Scientist: Our nanobody covers one face of an anti-sigma factor antagonist from the Terrabacteria group, in a sequence that may be only one domain of the protein. What does that face look like?

Colleague: It is built from helices and the loops beside them. Leucines and an isoleucine form a greasy patch, small serines, threonines and glycines lie among them, and glutamines and arginines add polar and charged spots. A binder therefore meets mostly apolar ground with a polar fringe.

Scientist: These are the two chains we start from.
Target sequence: MAPISVTLARRDPPAAVVALVGEHDAYSSERLENELTVLLEEGLRIVVDLRDATFIDSTTLGVLLGARQRAEQAGLGFALVLPKDEYAQVHQILELTQLGRAFASFSSLDDGLRAARAGQAARRPSKAA
Starting nanobody sequence: QVQLQESGGGLVQAGGSLRLSCVASGRTSSNWFMVWFRQAPGKERKFVAAILLDFADYAESVKGRFTISRDNAKNTVHLQMNSLKPEDTAVYYCHSVDSSGVDHYWGKGTQVTVSS

Co-folded model of the target and the binder:
């Protein structure tokens, strides 16, 4: 069972918080993709709240990467909120794959909302060494 | 167990091109995270490019010049490097991570040297 909940934050510019609870993989990824697609088509900034996600896999990350790319192309924001526990599986897979670099990531919902509303869709790149 | 072997490195003049390959052998059915890193002499290893399914991401310093791609039939990931600069000189490593992040593997690296 993999709950996905959507909460609208109706301040200007409007945003949506998409919370993933529990384990997310290929069986839940189609619903996640559909939810994100609808929200982006409505022009919403997106915060994906992973604080209560206990497991995400490559299929889930693929959906998130696709949505982040579409948000960036549309000038919309896309942020992740990550678990406080740095040893959570979500942190480990992002670190090992280096795909955390593709996202603007935060430890609090308020920071994620602020970034998404500002139109931030990717982690700020560092200069080449 | 998966084994990774990089190839395609060498010496090239600035402005030139190289194509790196990373061939995976062994069981790879669950593994679609492929990442290129590079390490210059005296520096820490740095991210270059990653590919997951059809999605690719790049370090800012290589965007527009490098392209990562994969050939599923050959279990191979490529890094096409164009408009090479002396700053691209490094040992290039491929890194494979399985879908859950439990198993991951490093190649031995291939040297790229860009002369001015």
């Amino acid at each position: 069972m993999a709950p996905i909940s959507v909460t609208l934050a109706r301040r200007d510019p409007p945003a949506a918080v998409v919370a993933l609870v529990g384990e997310h993989d290929a069986y839940s990824s189609e619903r996640l993709e559909n939810e994100l697609t609808v929200l982006l088509e409505e022009g919403l900034r997106i915060v994906v709240d992973l604080r209560d996600a206990t497991f995400i896999d490559s299929t889930t990350l693929g959906v998130l990467l696709g949505a982040r790319q579409r948000a960036e192309q549309a000038g919309l924001g896309f942020a992740l909120v990550l678990p406080k526990d740095e040893y959570a599986q979500v942190h480990q897979i992002l670190e090992l794959t280096q795909l955390g670099r593709a996202f603007a990531s935060f430890s609090s919902l308020d920071d994620g909302l602020r970034a998404a509303r500002a139109g931030q869709a990717a982690r700020r790149p560092s200069k080449a060494a | 167990q998966v084994q990774l072997q990089e190839s395609g490195g060498g010496l090239v003049q600035a402005g030139g091109s190289l194509r790196l390959s990373c061939v995976a052998s062994g069981r790879t059915s669950s593994n679609w995270f492929m990442v290129w890193f590079r390490q210059a002499p005296g520096k820490e290893r740095k991210f270059v490019a990653a590919i997951l399914l059809d999605f690719a991401d790049y370090a800012e310093s290589v965007k527009g010049r490098f392209t990562i791609s994969r050939d599923n039939a050959k279990n191979t990931v490529h890094l096409q490097m164009n408009s090479l600069k002396p700053e691209d000189t490094a040992v290039y490593y491929c890194h494979s991570v399985d879908s859950s992040g439990v198993d991951h593997y490093w190649g031995k690296g291939t040297q790229v040297t860009v002369s001015s």

Colleague: Residue numbers simply count along each chain, so they won't match the usual antibody numbering schemes. The structures are computed, not measured, and the effect of every mutation is inferred from how favorably a structure prediction model rates the interface. Whether any of these nanobodies really binds is unknown.

Scientist: The first candidate puts lysine in place of Asn31, in CDR1 of the nanobody. What happens?

Colleague: The mutation is predicted to be helpful, so Lys31 joins the working design. Asn31 has no lasting contact with the target. With lysine there, the binder's backbone at position 31 hydrogen-bonds to the target's Ser58. The new bond may account for the gain, though it doesn't come from the lysine side chain itself.

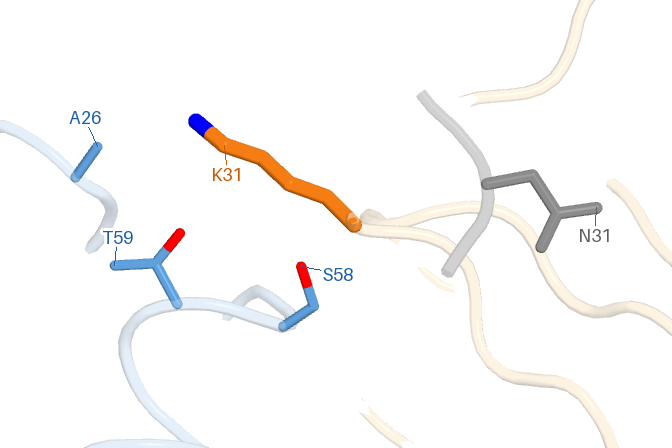
Lysine in place of Asn31, with the old binder laid onto the new pose: old side chain gray, new one orange, and target residues Ala26, Ser58 and Thr59 blue. In every panel, a dashed line is a polar contact in that particular model; the text counts only contacts that most of the models share.

Scientist: The next candidate has methionine in place of Ala59, in CDR2. Does the larger side chain change anything?

Colleague: It is predicted to be harmless, with no real gain or loss, and Ala59 stays. Alanine makes only slight contact with the target's Arg101, and methionine does no more. The extra bulk probably finds little to press against at this edge of the interface.

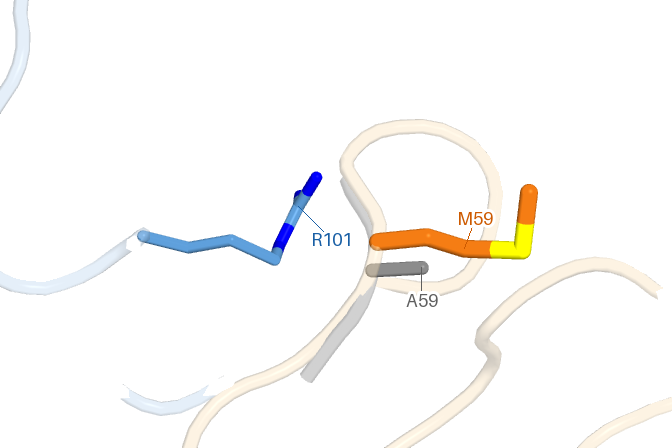
Methionine in place of Ala59, shown with target residue Arg101.

Scientist: Now a candidate with two mutations: methionine in place of Phe33 in CDR1, and glutamine in place of Val97 in CDR3.

Colleague: Together they are predicted to destabilize the complex severely, and neither is kept. In the working design, Phe33 lies against the target's Ser58, Leu61, Ile93, Thr97 and Leu99, while Val97 touches Leu96 and Thr97. The variant's predicted placement is too uncertain to read new contacts from. Losing an aromatic ring and putting a polar side chain in an apolar spot could both hurt, but this candidate can't divide the blame.

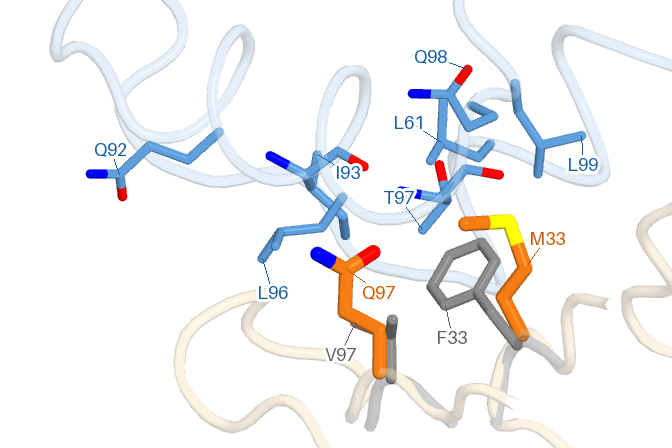
Methionine in place of Phe33 and glutamine in place of Val97, with the variant laid onto the earlier design's pose and target residues Leu61, Gln92, Ile93, Leu96, Thr97, Gln98 and Leu99 drawn.

Scientist: Back to CDR2, with phenylalanine in place of Leu53. How does this candidate fare?

Colleague: The mutation is predicted to stabilize the complex by a large margin, and Phe53 enters the working design beside Lys31. Leu53 has no steady partner on the target. Phe53 reaches Ser58, Thr59 and Gly62, and elsewhere the binder's His95 now meets the target's Leu96. A likely reason is that the larger aromatic side chain covers a surface leucine leaves open.

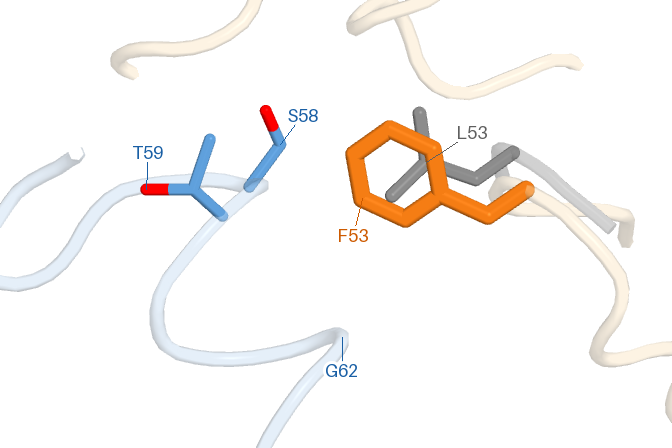
Phenylalanine in place of Leu53, shown with target residues Ser58, Thr59 and Gly62.

Scientist: What about serine in place of His104, near the end of CDR3?

Colleague: That is predicted to be very harmful, so His104 remains. His104 rests against the target's Leu96, and serine loses that contact. His95, a different binder residue, lets go of Leu96 as well. Serine is probably too small to cover the leucine.

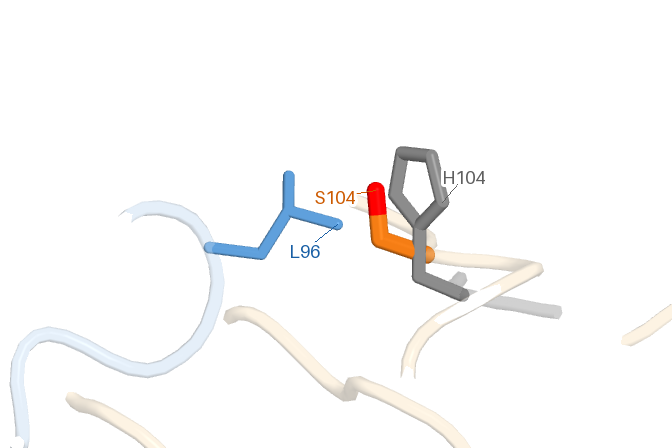
Serine in place of His104, shown with target residue Leu96.

Scientist: The next candidate carries glycine in place of Ser99, also in CDR3.

Colleague: This mutation is predicted to be harmful, though less drastically than the last, and Ser99 is retained. The backbone-to-backbone hydrogen bond between position 99 and the target's Ser58 survives, since it never depended on the serine side chain. What disappears is His95's contact with Leu96. Glycine's extra flexibility may disturb the loop, but the contacts alone don't settle it.

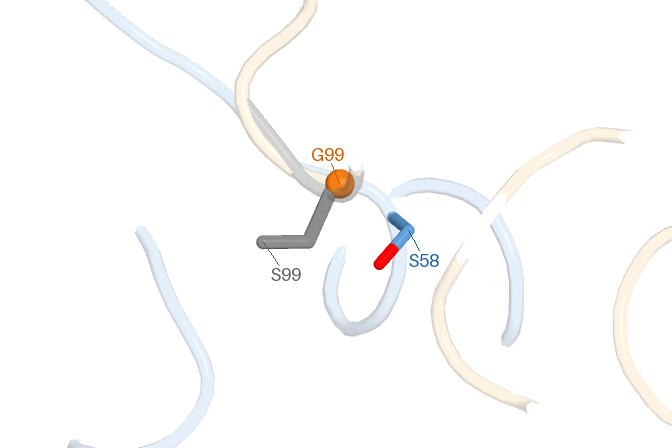
Glycine in place of Ser99, shown with target residue Ser58.

Scientist: And threonine in place of Ser100, the next residue along?

Colleague: The predictions call it harmless: the complex is rated about as before, and the working design doesn't change. Both side chains touch the target's Phe55, and in both cases the binder's backbone at position 100 hydrogen-bonds to Gln89. Threonine is only slightly larger than serine and keeps its hydroxyl, which fits with so little changing.

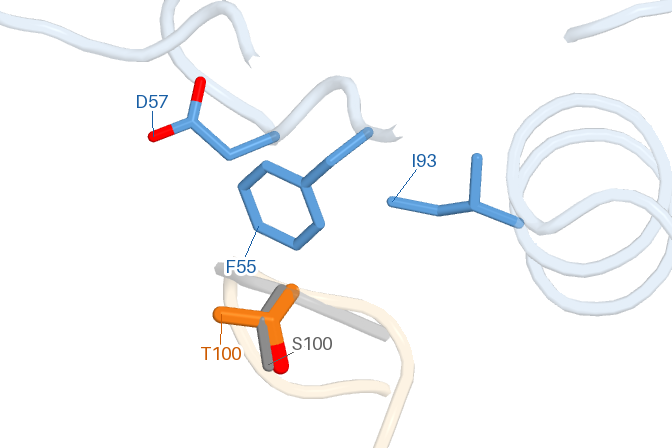
Threonine in place of Ser100, shown with target residues Phe55, Asp57 and Ile93.

Scientist: One position further, a candidate has proline in place of Gly101.

Colleague: It is predicted to be severely harmful, and Gly101 stays. The glycine itself does little at the interface, only grazing the target's Ile93 and Leu96. With proline, the predicted placement can't be trusted enough to list contacts. Proline is much more rigid than glycine, so the loop may no longer take the shape it needs.

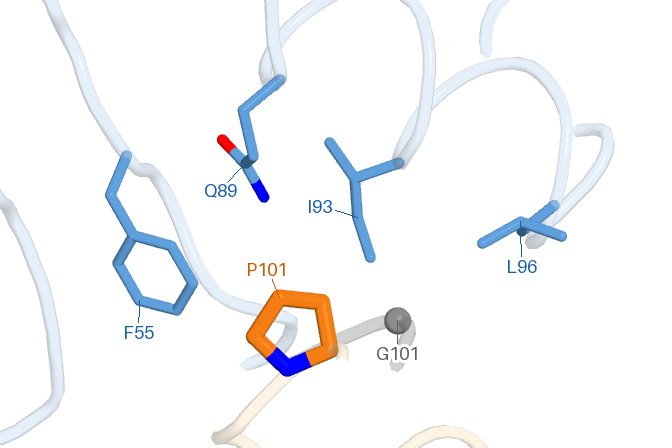
Proline in place of Gly101, shown with target residues Phe55, Gln89, Ile93 and Leu96.

Scientist: Another pair: glutamate in place of Asp57 in CDR2, and arginine in place of Val102 in CDR3.

Colleague: The pair is predicted to be helpful, and both mutations are carried forward, alongside Lys31 and Phe53. Asp57 makes only marginal contact with the target's Arg101 and Ala102, whereas Glu57 settles against Leu99 and Ala102. Position 102 has no steady target contact before or after. Glutamate's longer side chain is the more visible explanation, but the two mutations were never separated, so the credit stays shared.

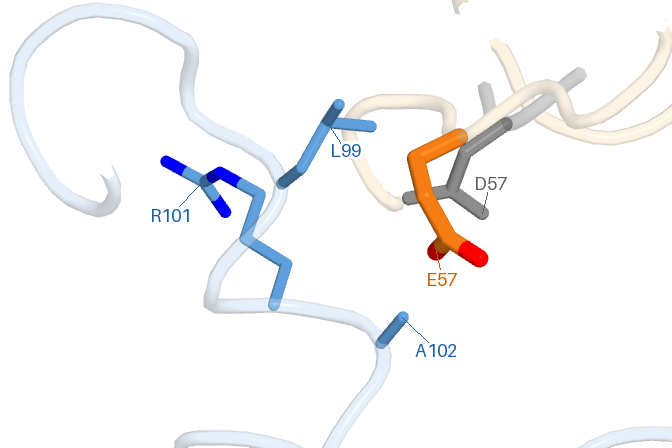
Glutamate in place of Asp57, shown with target residues Leu99, Arg101 and Ala102.

Scientist: With those in place, a candidate combines glutamine in place of Ser99 with threonine in place of Ser100.

Colleague: The two together are predicted to be neutral, neither stabilizing nor destabilizing the complex, and both serines stay. Gln99 keeps the backbone-to-backbone bond to the target's Ser58. Thr100 still touches Phe55, but its backbone bond to Gln89 is gone. That bond apparently matters little here, unless the other mutation makes up for its loss.

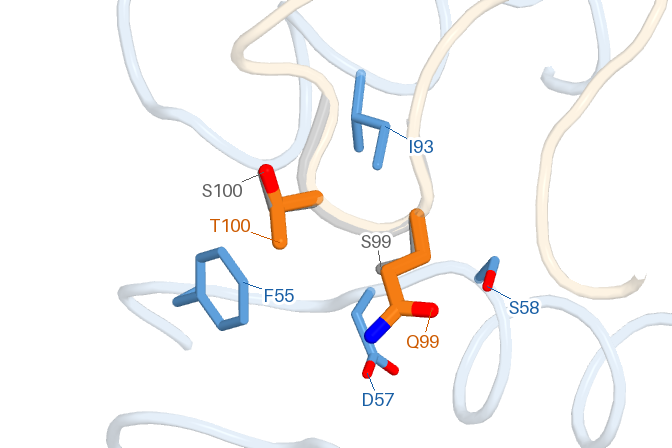
Glutamine in place of Ser99 and threonine in place of Ser100, shown with target residues Phe55, Asp57, Ser58 and Ile93.

Scientist: Phe33 returns, this time on its own, with glutamine in its place.

Colleague: The mutation is predicted to destabilize the complex strongly, so Phe33 is kept. Of the phenylalanine's five target neighbors, Gln33 holds only Thr97 and gives up Ser58, Leu61, Ile93 and Leu99. His95 also loses Leu96, while Val35 of the binder picks up Gln98, which doesn't compensate. A polar side chain is probably a poor substitute for an aromatic ring against this largely apolar patch.

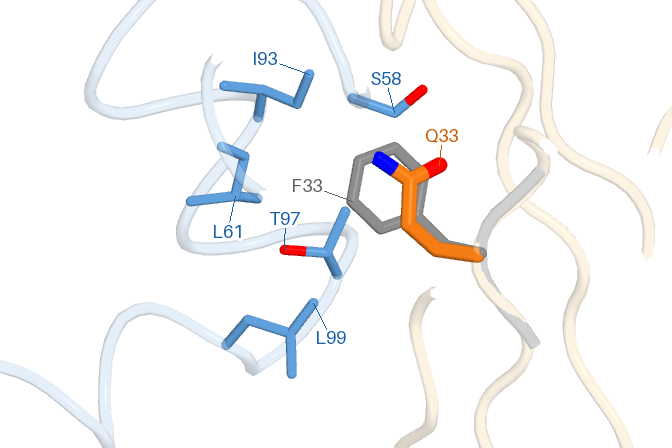
Glutamine in place of Phe33, shown with target residues Ser58, Leu61, Ile93, Thr97 and Leu99.

Scientist: At position 31, a candidate tries arginine in place of Lys31.

Colleague: Swapping them is predicted to be harmless, with no advantage either way, and Lys31 stays. The binder's backbone hydrogen bond to the target's Ser58 is present with both. Both side chains are long and positively charged, so a similar result is unsurprising.

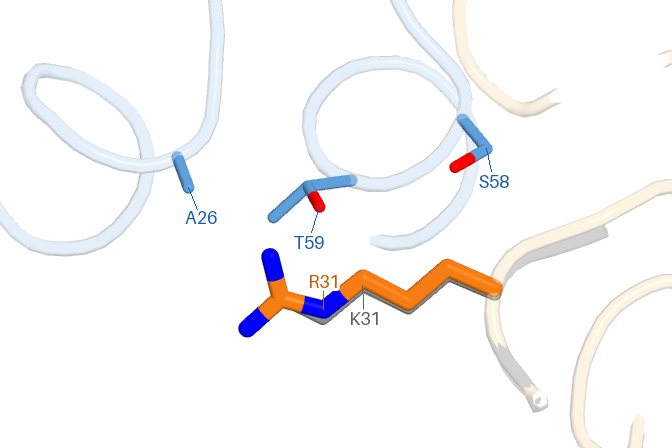
Arginine in place of Lys31, shown with target residues Ala26, Ser58 and Thr59.

Scientist: His104 comes up again, now with asparagine in its place.

Colleague: The complex is predicted to be about as stable as before, and His104 is retained. Asparagine still touches the target's Leu96, the contact that serine lost. Its side chain is larger than serine's, which may be enough to maintain cover over the leucine even without a ring.

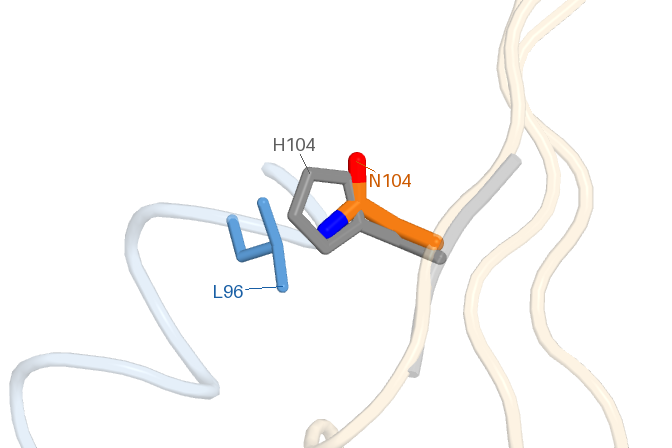
Asparagine in place of His104, shown with target residue Leu96.

Scientist: In CDR2, the next candidate has threonine in place of Leu52.

Colleague: The prediction is strongly harmful, and Leu52 stays. This leucine lies against the target's Ser58, Leu61 and Leu99. The threonine version has no placement reliable enough to give contacts. Threonine is smaller and more polar, so it likely fills this greasy spot poorly.

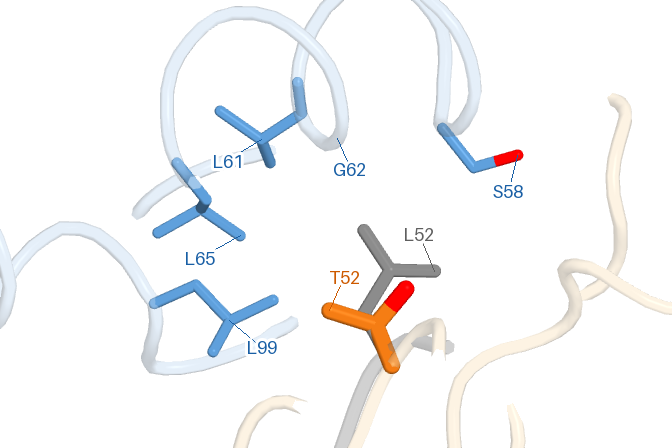
Threonine in place of Leu52, with the variant laid onto the earlier design's pose and target residues Ser58, Leu61, Gly62, Leu65 and Leu99 drawn.

Scientist: Glycine in place of Ser99 is tried again, now that Glu57 and Arg102 are present.

Colleague: This time it is predicted to be harmless, though it offers no improvement and Ser99 remains. The backbone-to-backbone bond to the target's Ser58 persists. Ser100 loses its backbone bond to Gln89, yet His95's contact with Leu96 isn't among the losses, as it was before. The altered background may tolerate glycine better, but the contacts don't show why.

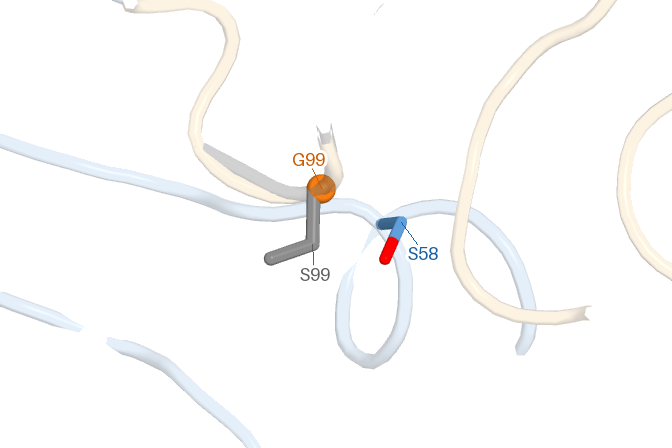
Glycine in place of Ser99 in the later working design, shown with target residue Ser58.

Scientist: And histidine in place of that same Ser99?

Colleague: Histidine is likewise predicted to be neutral, so the working design keeps its serine. The backbone pairing with the target's Ser58 is unchanged. Because that bond runs through the backbone, the position can probably accept quite different side chains.

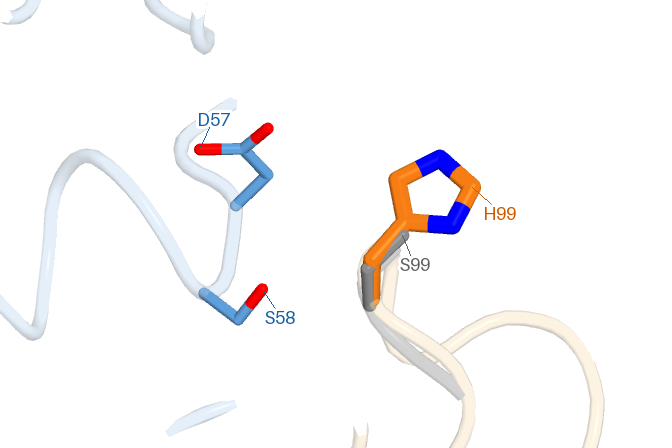
Histidine in place of Ser99, shown with target residues Asp57 and Ser58.

Scientist: Leu52 gets a second substitution, with lysine in its place.

Colleague: That is predicted to be highly destabilizing, and Leu52 is kept. Its contacts with the target's Ser58, Leu61 and Leu99 have no dependable replacement, because the lysine version's placement is again uncertain. A positive charge is likely costly to bury against leucines.

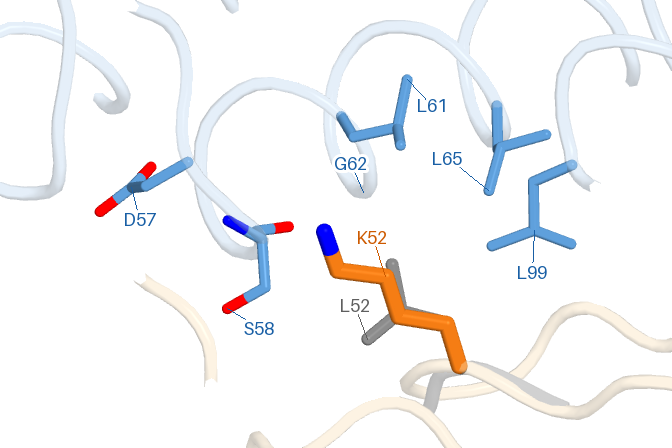
Lysine in place of Leu52, with the variant laid onto the earlier design's pose and target residues Asp57, Ser58, Leu61, Gly62, Leu65 and Leu99 drawn.

Scientist: The next candidate has aspartate in place of Ser100.

Colleague: The mutation is predicted to be harmless, leaving the complex neither better nor worse, and Ser100 stays. Asp100 still touches the target's Phe55 but loses the backbone bond to Gln89. Keeping the Phe55 contact may be enough, since the added negative charge brings no visible penalty.

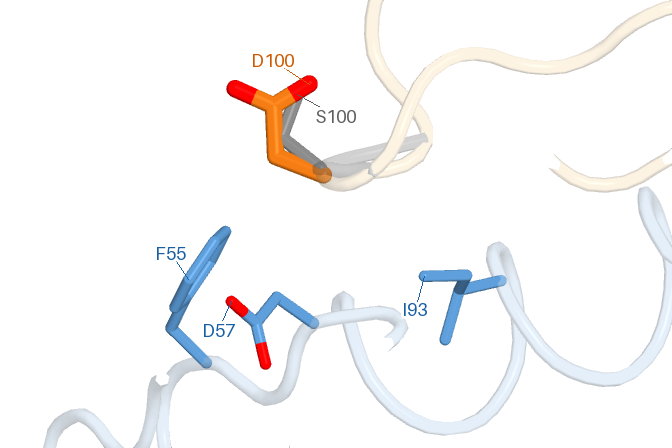
Aspartate in place of Ser100, shown with target residues Phe55, Asp57 and Ile93.

Scientist: That was the last candidate. Which design comes out on top?

Colleague: The working design as it now stands, with Lys31, Phe53, Glu57 and Arg102. It is predicted to be far more stable in complex with the target than the starting nanobody.
Final nanobody sequence: QVQLQESGGGLVQAGGSLRLSCVASGRTSSKWFMVWFRQAPGKERKFVAAILFDFAEYAESVKGRFTISRDNAKNTVHLQMNSLKPEDTAVYYCHSVDSSGRDHYWGKGTQVTVSS

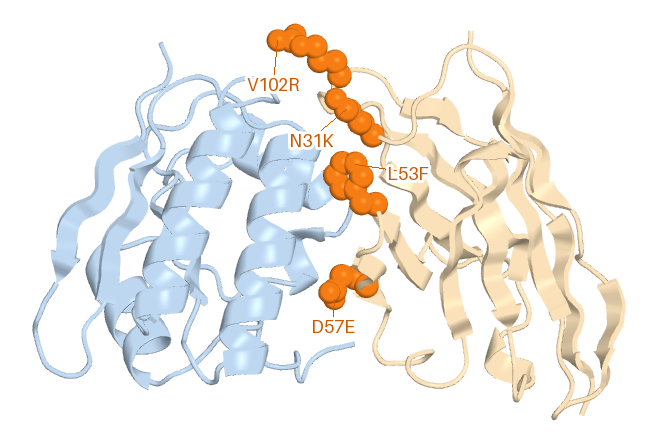
The whole final complex, with the target in pale blue, the binder in pale orange, and the side chains that differ from the start as orange spheres.

Scientist: So what does this target want from a binder?

Colleague: The predictions favor an apolar core. Phe33 and Leu52 carry much of it, meeting the target's Leu61 and Leu99. Glutamine at 33, and threonine or lysine at 52, are all predicted to be very harmful, so polar or charged replacements are best avoided there. Methionine at 33 remains unresolved because it was tried only together with glutamine at 97. That pairing also leaves Val97 untested on its own, though its apolar contacts argue for caution.

Phenylalanine at 53 is the clearest gain, which favors a large aromatic side chain over Ser58, Thr59 and Gly62. Position 104 needs enough side chain to cover Leu96: histidine and asparagine manage it, serine doesn't. Position 101 favors glycine, and proline should be avoided.

Scientist: And around that core?

Colleague: Position 31 favors a long, positively charged side chain, lysine or arginine, with the backbone bonded to Ser58. Glutamate at 57 looks promising beside Leu99 and Ala102, but it arrived with arginine at 102, so its own contribution is uncertain. Positions 99 and 100 are more forgiving. In the later design, glycine or histidine at 99 and aspartate at 100 are neutral, as is the pairing of glutamine at 99 with threonine at 100, although glycine at 99 was harmful earlier. Methionine at 59 adds nothing. The general lesson is to protect the apolar contacts first, fill open surface with a well-sized side chain, and treat the polar rim as the place with room to vary.